The target is Rpb6 from Bacteroidota, a small subunit of bacterial RNA polymerase. The site is a mostly helical surface where many acidic side chains lie among a few basic and nonpolar ones.

Target sequence: MTTNEEAMVFDTLLSVPGMNDVVKIDLKISRKNVFLLNRVIKRGLSNDPEEKDSNFFSNAPEETIRELQDLALDFLEKAGLVELSEKLSSLSAKDKK

Starting antibody Fv: VH: QVQLVQSGSELKKPGASVKVSCKASGYTFTGNYMHWVRQAPGQGLEWMGWINEGNGKTTYADDFKGRFVFSLDTSVSTAYLQISSLKAEDTAVYYCARPALFFPILVYWGQGTLVTVSS VL: DIVMTQSPLSLPVTPGEPASISCKSSQSLLRSTTNRNRLAWYLQKPGQSPQLLIYWESKRFSGVPDRFSGSGSGTDFTLKISRVEAEDVGVYYCKQYGGKEAFGQGTKLEIK

Here is the predicted structure of the unmutated complex.
């Protein structure tokens, strides 16, 4: 399946009636796992060409991407990790793999 | 240290074109959006739109559809604003700006580029 | 598109006194999924690029003094400075960042 075909399939699934319904999720999660989850979200939203095999949403609406970014920031804020996460992300970019 | 360094001021005649550059350092250039913001002399800030650093898709504010074109050269981590058919009212400071990585709000700003359009 | 309206447009203050700036949006900025308002405040000091002060209508950005506070709901937002200092001189902008973005007209804060 090509990247364009994969994007079309995801867009179709995300457009099914009811997919925009709001769900309430209550969870308990450690600060460590909040940090790791945010790195997973960052990697998933990255446009890095080396992530070619990921199911990336290159045609996703900008608002959908913004909502995921809002959620990621909300988790970091509630865990008190916003500033730490920015510092570590800056170091990772400098220390290229 | 994230930095956005813009090209120097430009003096142009009406009808000419200008291309303002914004060179980024200190982050992965393809990981976010580059915004452009205009400030005419003595006036407020105007959001012009953005370009997706990863795929080059653009979104323009309604008043900036047409003569204003955003582009990228990822090989040198640089974003561009091109203005064609310059008019006197295009005289302004043009800023590039971008969010922090986990932060969907503009944090890093270039120093601004003054474009002056006069006969 | 969302229109942002600030008042006052000019705000002369005596050092040490409080200041208050209003910003109204033509549509709600509240995101029900996070219960956050997509509203930011910026300061542009004379001769400088804008700098972020407040995001989510009330959260101070890193390094911003606690004399700055934001509040509001939905469409009505306020930036307060509890005691104005000389370094606070400049133009204050509210900005919405949901969808196509927009700034308010700006409020010029001056020392009397």
């Amino acid at each position: 399946m090509t990247t364009n075909e994969e994007a079309m399939v995801f867009d179709t699934l995300l457009s099914v009636p009811g997919m925009n319904d709001v769900v309430k999720i209550d969870l308990k999660i450690s600060r460590k796992n909040v940090f790791l989850l945010n790195r997973v979200i960052k990697r998933g939203l990255s446009n890095d060409p080396e992530e070619k095999d990921s199911n990336f949403f290159s045609n996703a609406p900008e608002e959908t991407i913004r909502e995921l970014q809002d959620l990621a920031l909300d988790f970091l804020e509630k865990a008190g990790l916003v500033e730490l996460s920015e510092k570590l992300s800056s170091l990772s970019a400098k220390d290229k793999k | 240290q994230v930095q956005l360094v813009q090209s120097g001021s430009e003096l142009k005649k009406p009808g000419a074109s200008v291309k303002v550059s914004c060179k980024a350092s200190g982050y992965t250039f393809t990981g976010n959006y580059m915004h452009w913001v205009r400030q005419a002399p003595g006036q407020g800030l105007e959001w012009m739109g953005w370009i997706n650093e990863g795929n080059g898709k653009t979104t323009y504010a309604d008043d900036f559809k047409g003569r204003f074109v955003f582009s990228l050269d990822t090989s040198v981590s640089t974003a561009y604003l091109q203005i064609s058919s310059l008019k006197a009212e295009d005289t302004a400071v043009y800023y590039c700006a971008r969010p922090a990585l986990f932060f969907p709000i503009l944090v890093y700003w270039g120093q601004g580029t003054l474009v002056t359009v006069s006969s | 598109d969302i229109v942002m309206t600030q008042s006052p447009l000019s705000l002369p203050v005596t050092p040490g006194e409080p200041a208050s700036i209003s910003c109204k949006s033509s549509q709600s900025l509240l995101r029900s999924t996070t219960n956050r308002n997509r509203l930011a405040w910026y300061l542009q000091k004379p001769g400088q690029s804008p700098q972020l002060l407040i995001y989510w209508e009330s959260k101070r950005f890193s390094g911003v003094p606690d004399r700055f506070s934001g509040s509001g709901s939905g469409t009505d937002f306020t930036l307060k400075i509890s005691r104005v200092e000389a370094e606070d001189v400049g133009v204050y902008y509210c900005k919405q960042y949901g969808g196509k973005e927009a700034f308010g007209q700006g409020t010029k804060l001056e020392i009397k």

Numbering is sequential along each chain. Binder residues are marked VH or VL, and unmarked residues belong to the target. All structures and outcomes here are computed predictions, plausible but untested by experiment.

What does VH F102->V + VL R38->E do to the starting design?

Result: Predicted affinity is about the same, so the start remains the baseline. In CDR-H3, VH V102 gives up the ring's contacts with N38 and K42 but gains a backbone hydrogen bond to E86. VL E38 trades salt bridges to E63 and D70 for one to R66. Gains and losses may cancel.

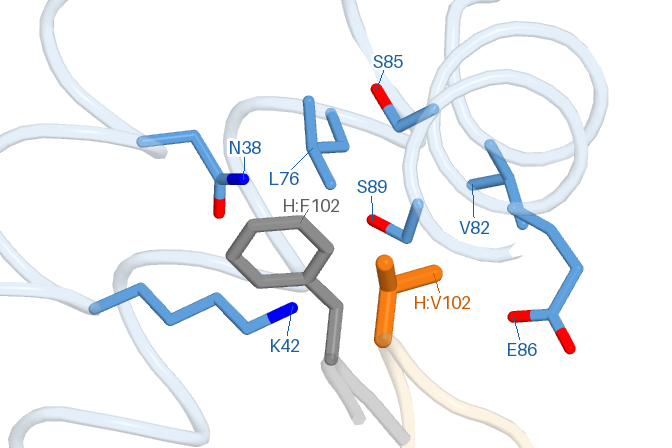
VH F102->V near K42, L76 and E86, with the old side chain gray, the new one orange and target residues blue. Throughout, dashed lines are the polar contacts of just the one model drawn; the text goes by what most predictions agree on, which may be fewer bonds.

How does VH F103->Y + VL S32->G fare?

Result: This step leaves predicted binding essentially unchanged and is not kept. VH Y103 still rests against L73, exchanging contact with V82 for a hydrogen bond to E86. VL S32 only grazes V22, so it has little contact to lose.

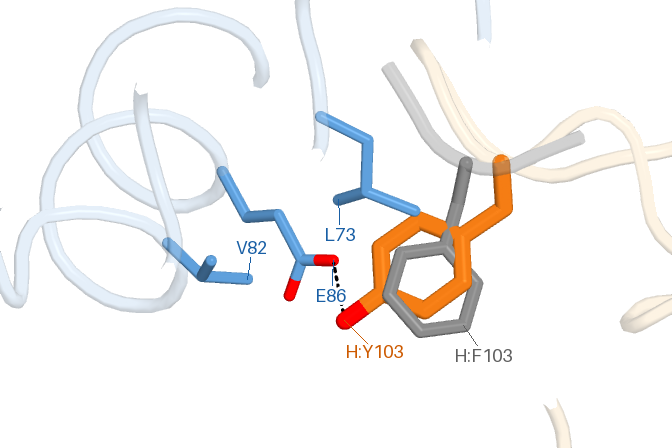
VH F103->Y beside L73, V82 and E86.

What about VH F102->S + VL R31->D?

Result: Little change in affinity is expected, and the baseline stands. VH S102 sheds most of the ring's packing but hydrogen-bonds to E86. That may offset the charge reversal in CDR-L1, where VL D31 loses salt bridges to E63 and E67 and sits near the acidic D70.

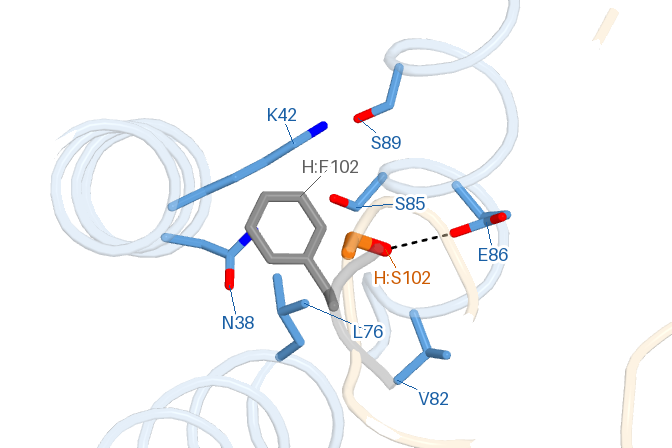
VH F102->S with K42, S85 and E86.

What follows from VH Y33->K + VL R38->D?

Result: Predicted affinity holds level, and neither swap is kept. VH K33 replaces a hydrogen bond and packing at E62 with a salt bridge. VL D38 pairs with R66 instead of E63 and D70, suggesting that this mixed patch offers a partner to either charge.

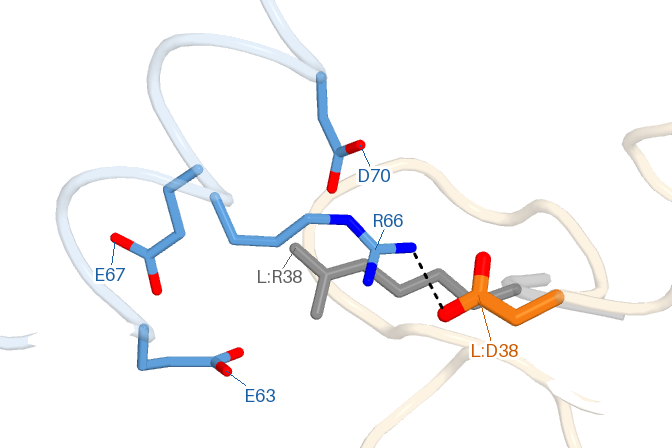
VL R38->D among E63, R66 and D70.

What happens with VH N55->L + VH F102->D?

Result: The pair is expected to enhance affinity and becomes the baseline. In CDR-H2, VH L55 lies against N47 and S58, where asparagine only brushes S58. VH D102 replaces aromatic packing with a salt bridge to K42 and hydrogen bonds to S85, E86 and S89. This network may outweigh the nearby negative charge of E86, though either swap could supply the gain.

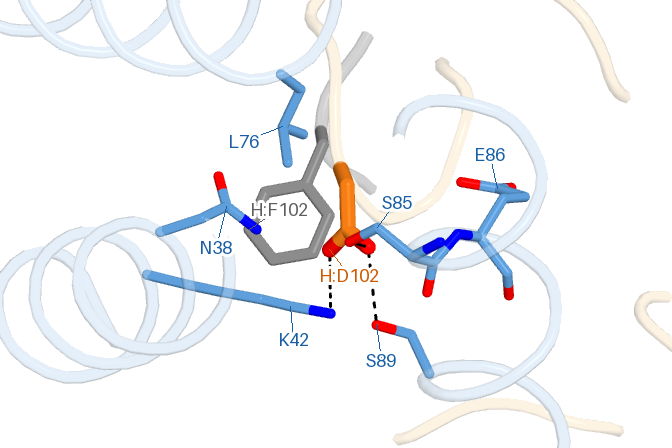
VH F102->D with K42, S85, E86 and S89.

How does VH L55->I + VL Y97->I compare?

Result: Predicted binding is weaker, so both swaps are dropped. VH I55 keeps S58 but loses N47, perhaps because it branches closer to the backbone. In CDR-L3, VL I97 loses the backbone hydrogen bond to R66.

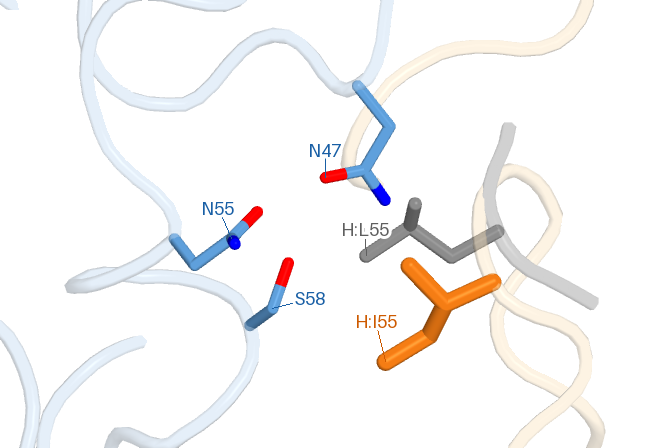
VH L55->I beside N47 and S58.

What does VH T30->S + VL R38->H do?

Result: It is predicted to diminish binding, and the baseline stays. VH S30 loses faint contacts with S46 and N47. VL H38 hydrogen-bonds to D70 in place of the arginine's salt bridges, while VL R31 also loses E63 and E67. This wider loss of charge pairing may be the cost.

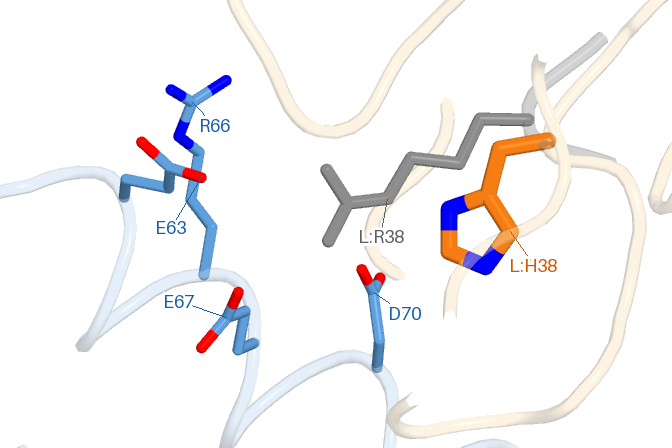
VL R38->H near E63, E67 and D70.

And VH G26->S + VL R38->I?

Result: Predicted affinity hardly moves, and the step is set aside. VH S26, like the glycine, only skims the region around A93. VL I38 forms no salt bridges, but VL R31 shifts from E67 to D70, possibly compensating.

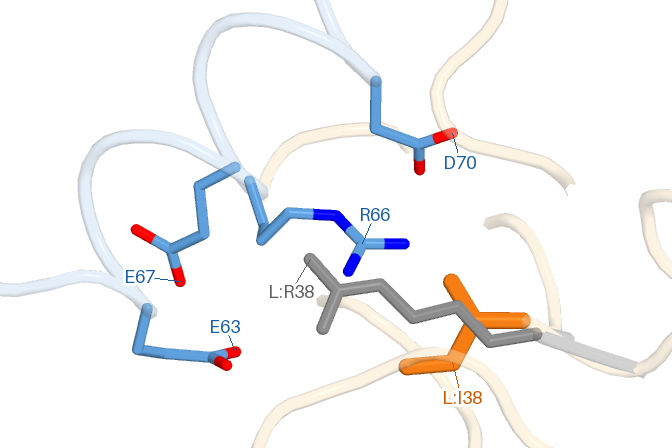
VL R38->I near E63, E67 and D70.

What comes of VH L101->D + VH I105->N?

Result: Binding is predicted to stay similar, leaving the baseline in place. VH D101 loses the leucine's packing along E86, S89 and S90 and its backbone hydrogen bond to E86. VH N105 loses a slight contact with L73. The contacts do not explain why this costs so little.

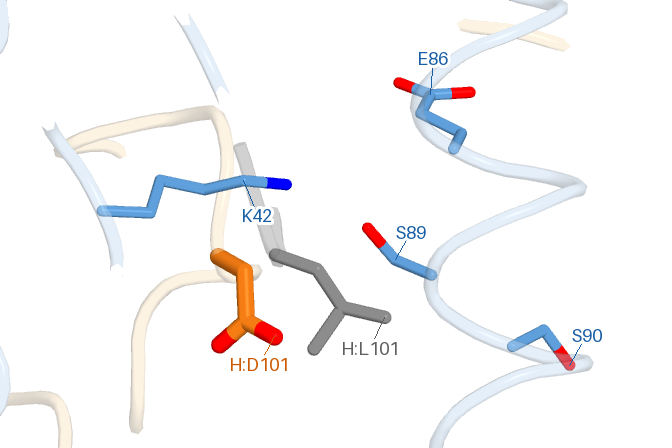
VH L101->D with E86, S89 and S90.

How does VL S62->K + VL Y97->R fare?

Result: Predicted affinity is higher, and both swaps carry forward. VL K62 stays against E83 without the serine's hydrogen bond. VL R97 keeps the backbone hydrogen bond to R66 and adds a salt bridge to D70, which now also pairs with VL R31 rather than VL R38. The rearranged charges plausibly help despite the positive R66 nearby, but neither swap is tested alone.

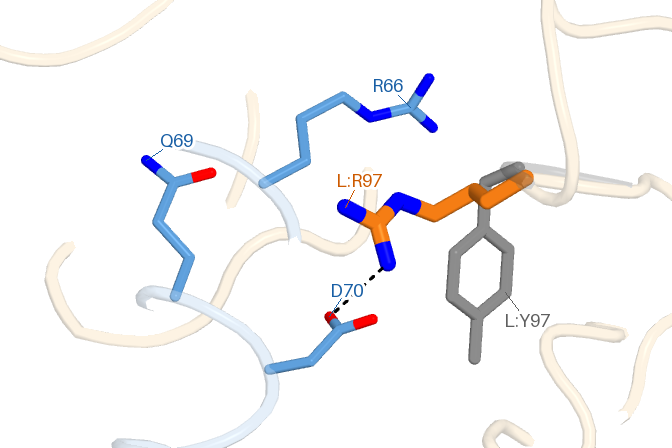
VL Y97->R beside R66, Q69 and D70.

What about VH A100->G + VL R36->H?

Result: This step is predicted to boost binding and sets the new baseline. VH G100, like the alanine, makes only glancing contact with E86. VL H36 turns a salt bridge to D74 into a hydrogen bond. These contacts offer no clear reason for the gain.

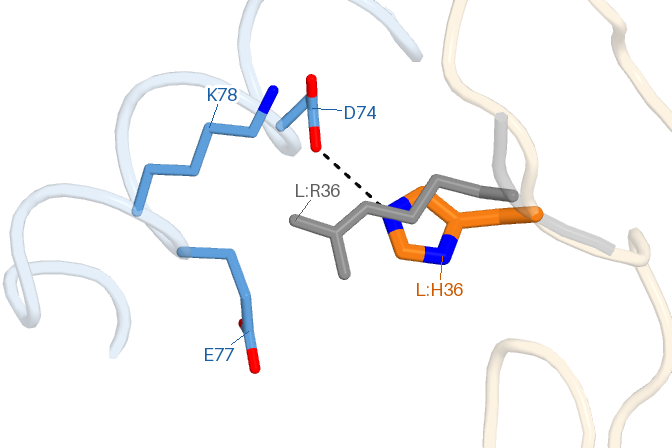
VL R36->H near D74, E77 and K78.

What happens with VH F103->Y + VL G99->R?

Result: The swaps are expected to reduce affinity and are discarded. VH Y103 keeps L73 and V82 and also reaches E86, while VL R99 loses the glycine's backbone hydrogen bond to R66. Since the tyrosine is tolerated in an earlier step, the arginine seems the likelier cause.

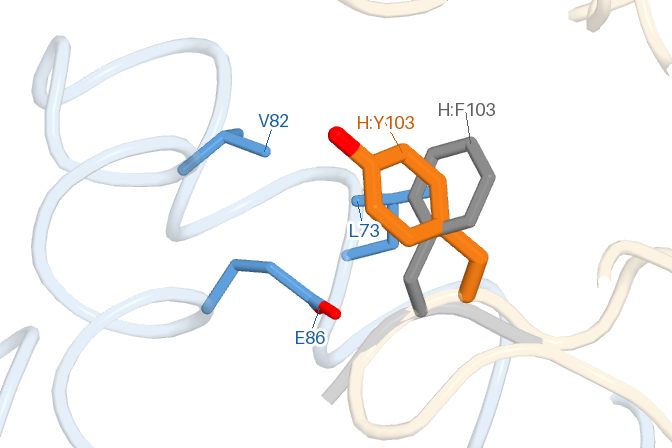
VH F103->Y with L73, V82 and E86.

How does VH G26->Y + VH F29->R compare?

Result: No real shift in affinity is predicted, so the baseline holds. In CDR-H1, VH Y26 settles against A93 and VH R29 against P49, where the old residues make little or no contact. Extra contact at this rim appears to add little.

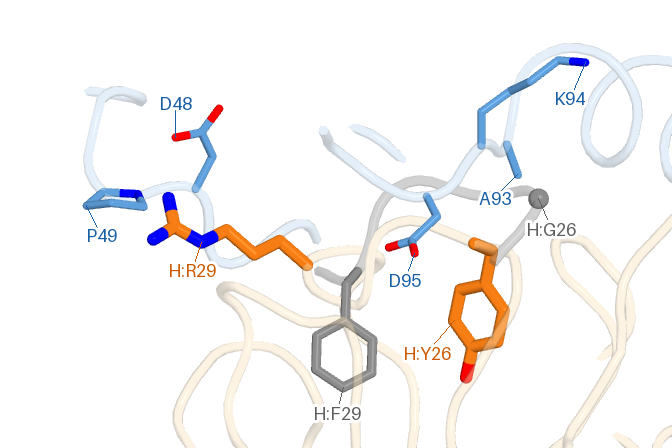
VH G26->Y + VH F29->R near P49, A93 and D95.

What follows from VL Y55->P + VL R97->K?

Result: Predicted binding is far weaker, and the step is rejected. The framework residue VL Y55 lies against L73 and hydrogen-bonds to E77. Proline does neither and may distort the backbone. VL K97 keeps the D70 salt bridge but loses the backbone hydrogen bond to R66, and VH F103 also parts from L73.

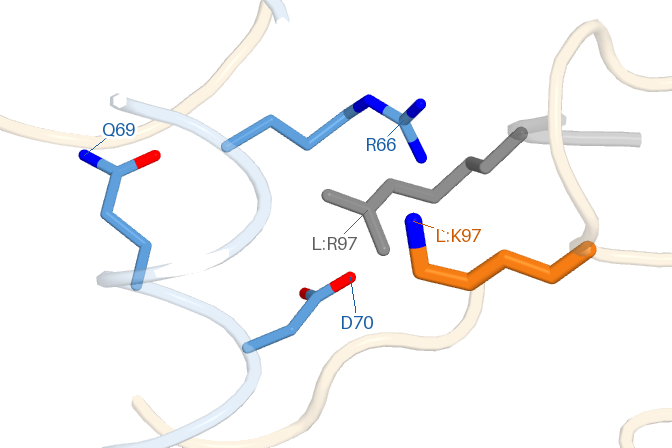
VL R97->K beside R66, Q69 and D70.

What does VH P104->N + VH Y108->W do?

Result: Predicted affinity is lower, so neither swap stays. VH N104 keeps L73 and trades the proline's contact with Q69 for a hydrogen bond to D70. VH W108 loses the tyrosine's hydrogen bond to E86. VH F103 again leaves L73, perhaps because the proline helps shape the loop.

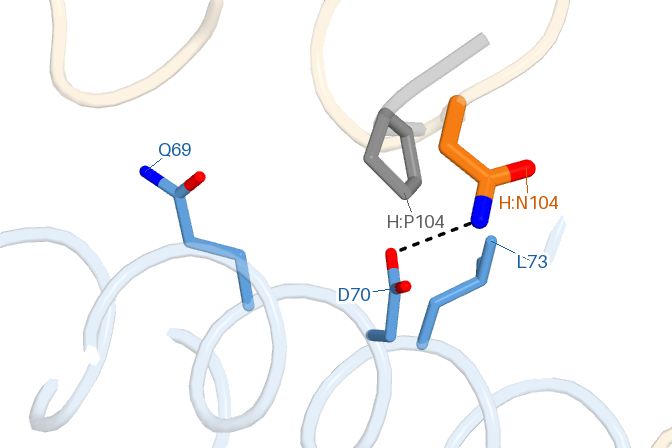
VH P104->N with Q69, D70 and L73.

What comes of VH D102->Q + VL Y55->V?

Result: The pair is expected to reduce affinity sharply, and the baseline is retained. VH Q102 still hydrogen-bonds to S85 and S89 but lacks the K42 salt bridge. VL V55 loses L73 and E77, and VH F103 slips off L73. Both steps that replace VL Y55 bring large predicted losses, which implicates the tyrosine without isolating it.

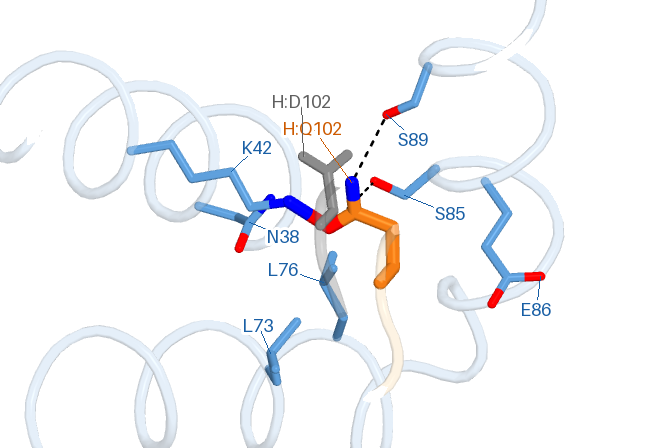
VH D102->Q with K42, S85 and S89.

The best design overall carries VH N55->L + VH A100->G + VH F102->D + VL R36->H + VL S62->K + VL Y97->R. Its predicted binding is far stronger than that of the start, with moderate confidence in the modelled interface.

Final sequence: VH: QVQLVQSGSELKKPGASVKVSCKASGYTFTGNYMHWVRQAPGQGLEWMGWINEGLGKTTYADDFKGRFVFSLDTSVSTAYLQISSLKAEDTAVYYCARPGLDFPILVYWGQGTLVTVSS VL: DIVMTQSPLSLPVTPGEPASISCKSSQSLLRSTTNHNRLAWYLQKPGQSPQLLIYWESKRFKGVPDRFSGSGSGTDFTLKISRVEAEDVGVYYCKQRGGKEAFGQGTKLEIK

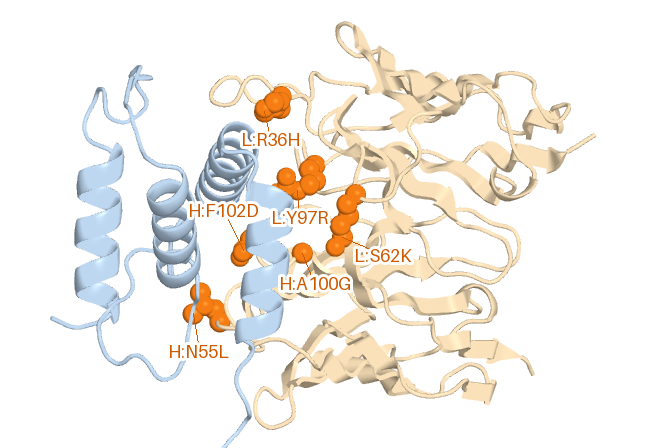
The final complex, with the target pale blue, the binder pale orange and side chains that differ from the start as orange spheres.

What does this target want from a binder?

The predictions favor rings around the nonpolar L73, supplied by VH F103, VH P104, VL Y55 and VL W56. Along the acidic stretch from E63 to D74, they favor basic or hydrogen-bonding side chains, as in VL R31, VL H36 and VL R97, although VL position 38 tolerates varied chemistry. R66 is met by the acidic VL E101 and the backbones of VL R97 and VL G99. An aspartate at VH 102, facing K42, S85 and S89, is favored together with a leucine at VH 55 against N47 and S58.

Because the swaps come in pairs, single-position lessons remain inferences. The predictions argue most strongly against replacing VL Y55, and also against pulling VH F103 away from L73 or breaking the CDR-L3 backbone hydrogen bonds to R66.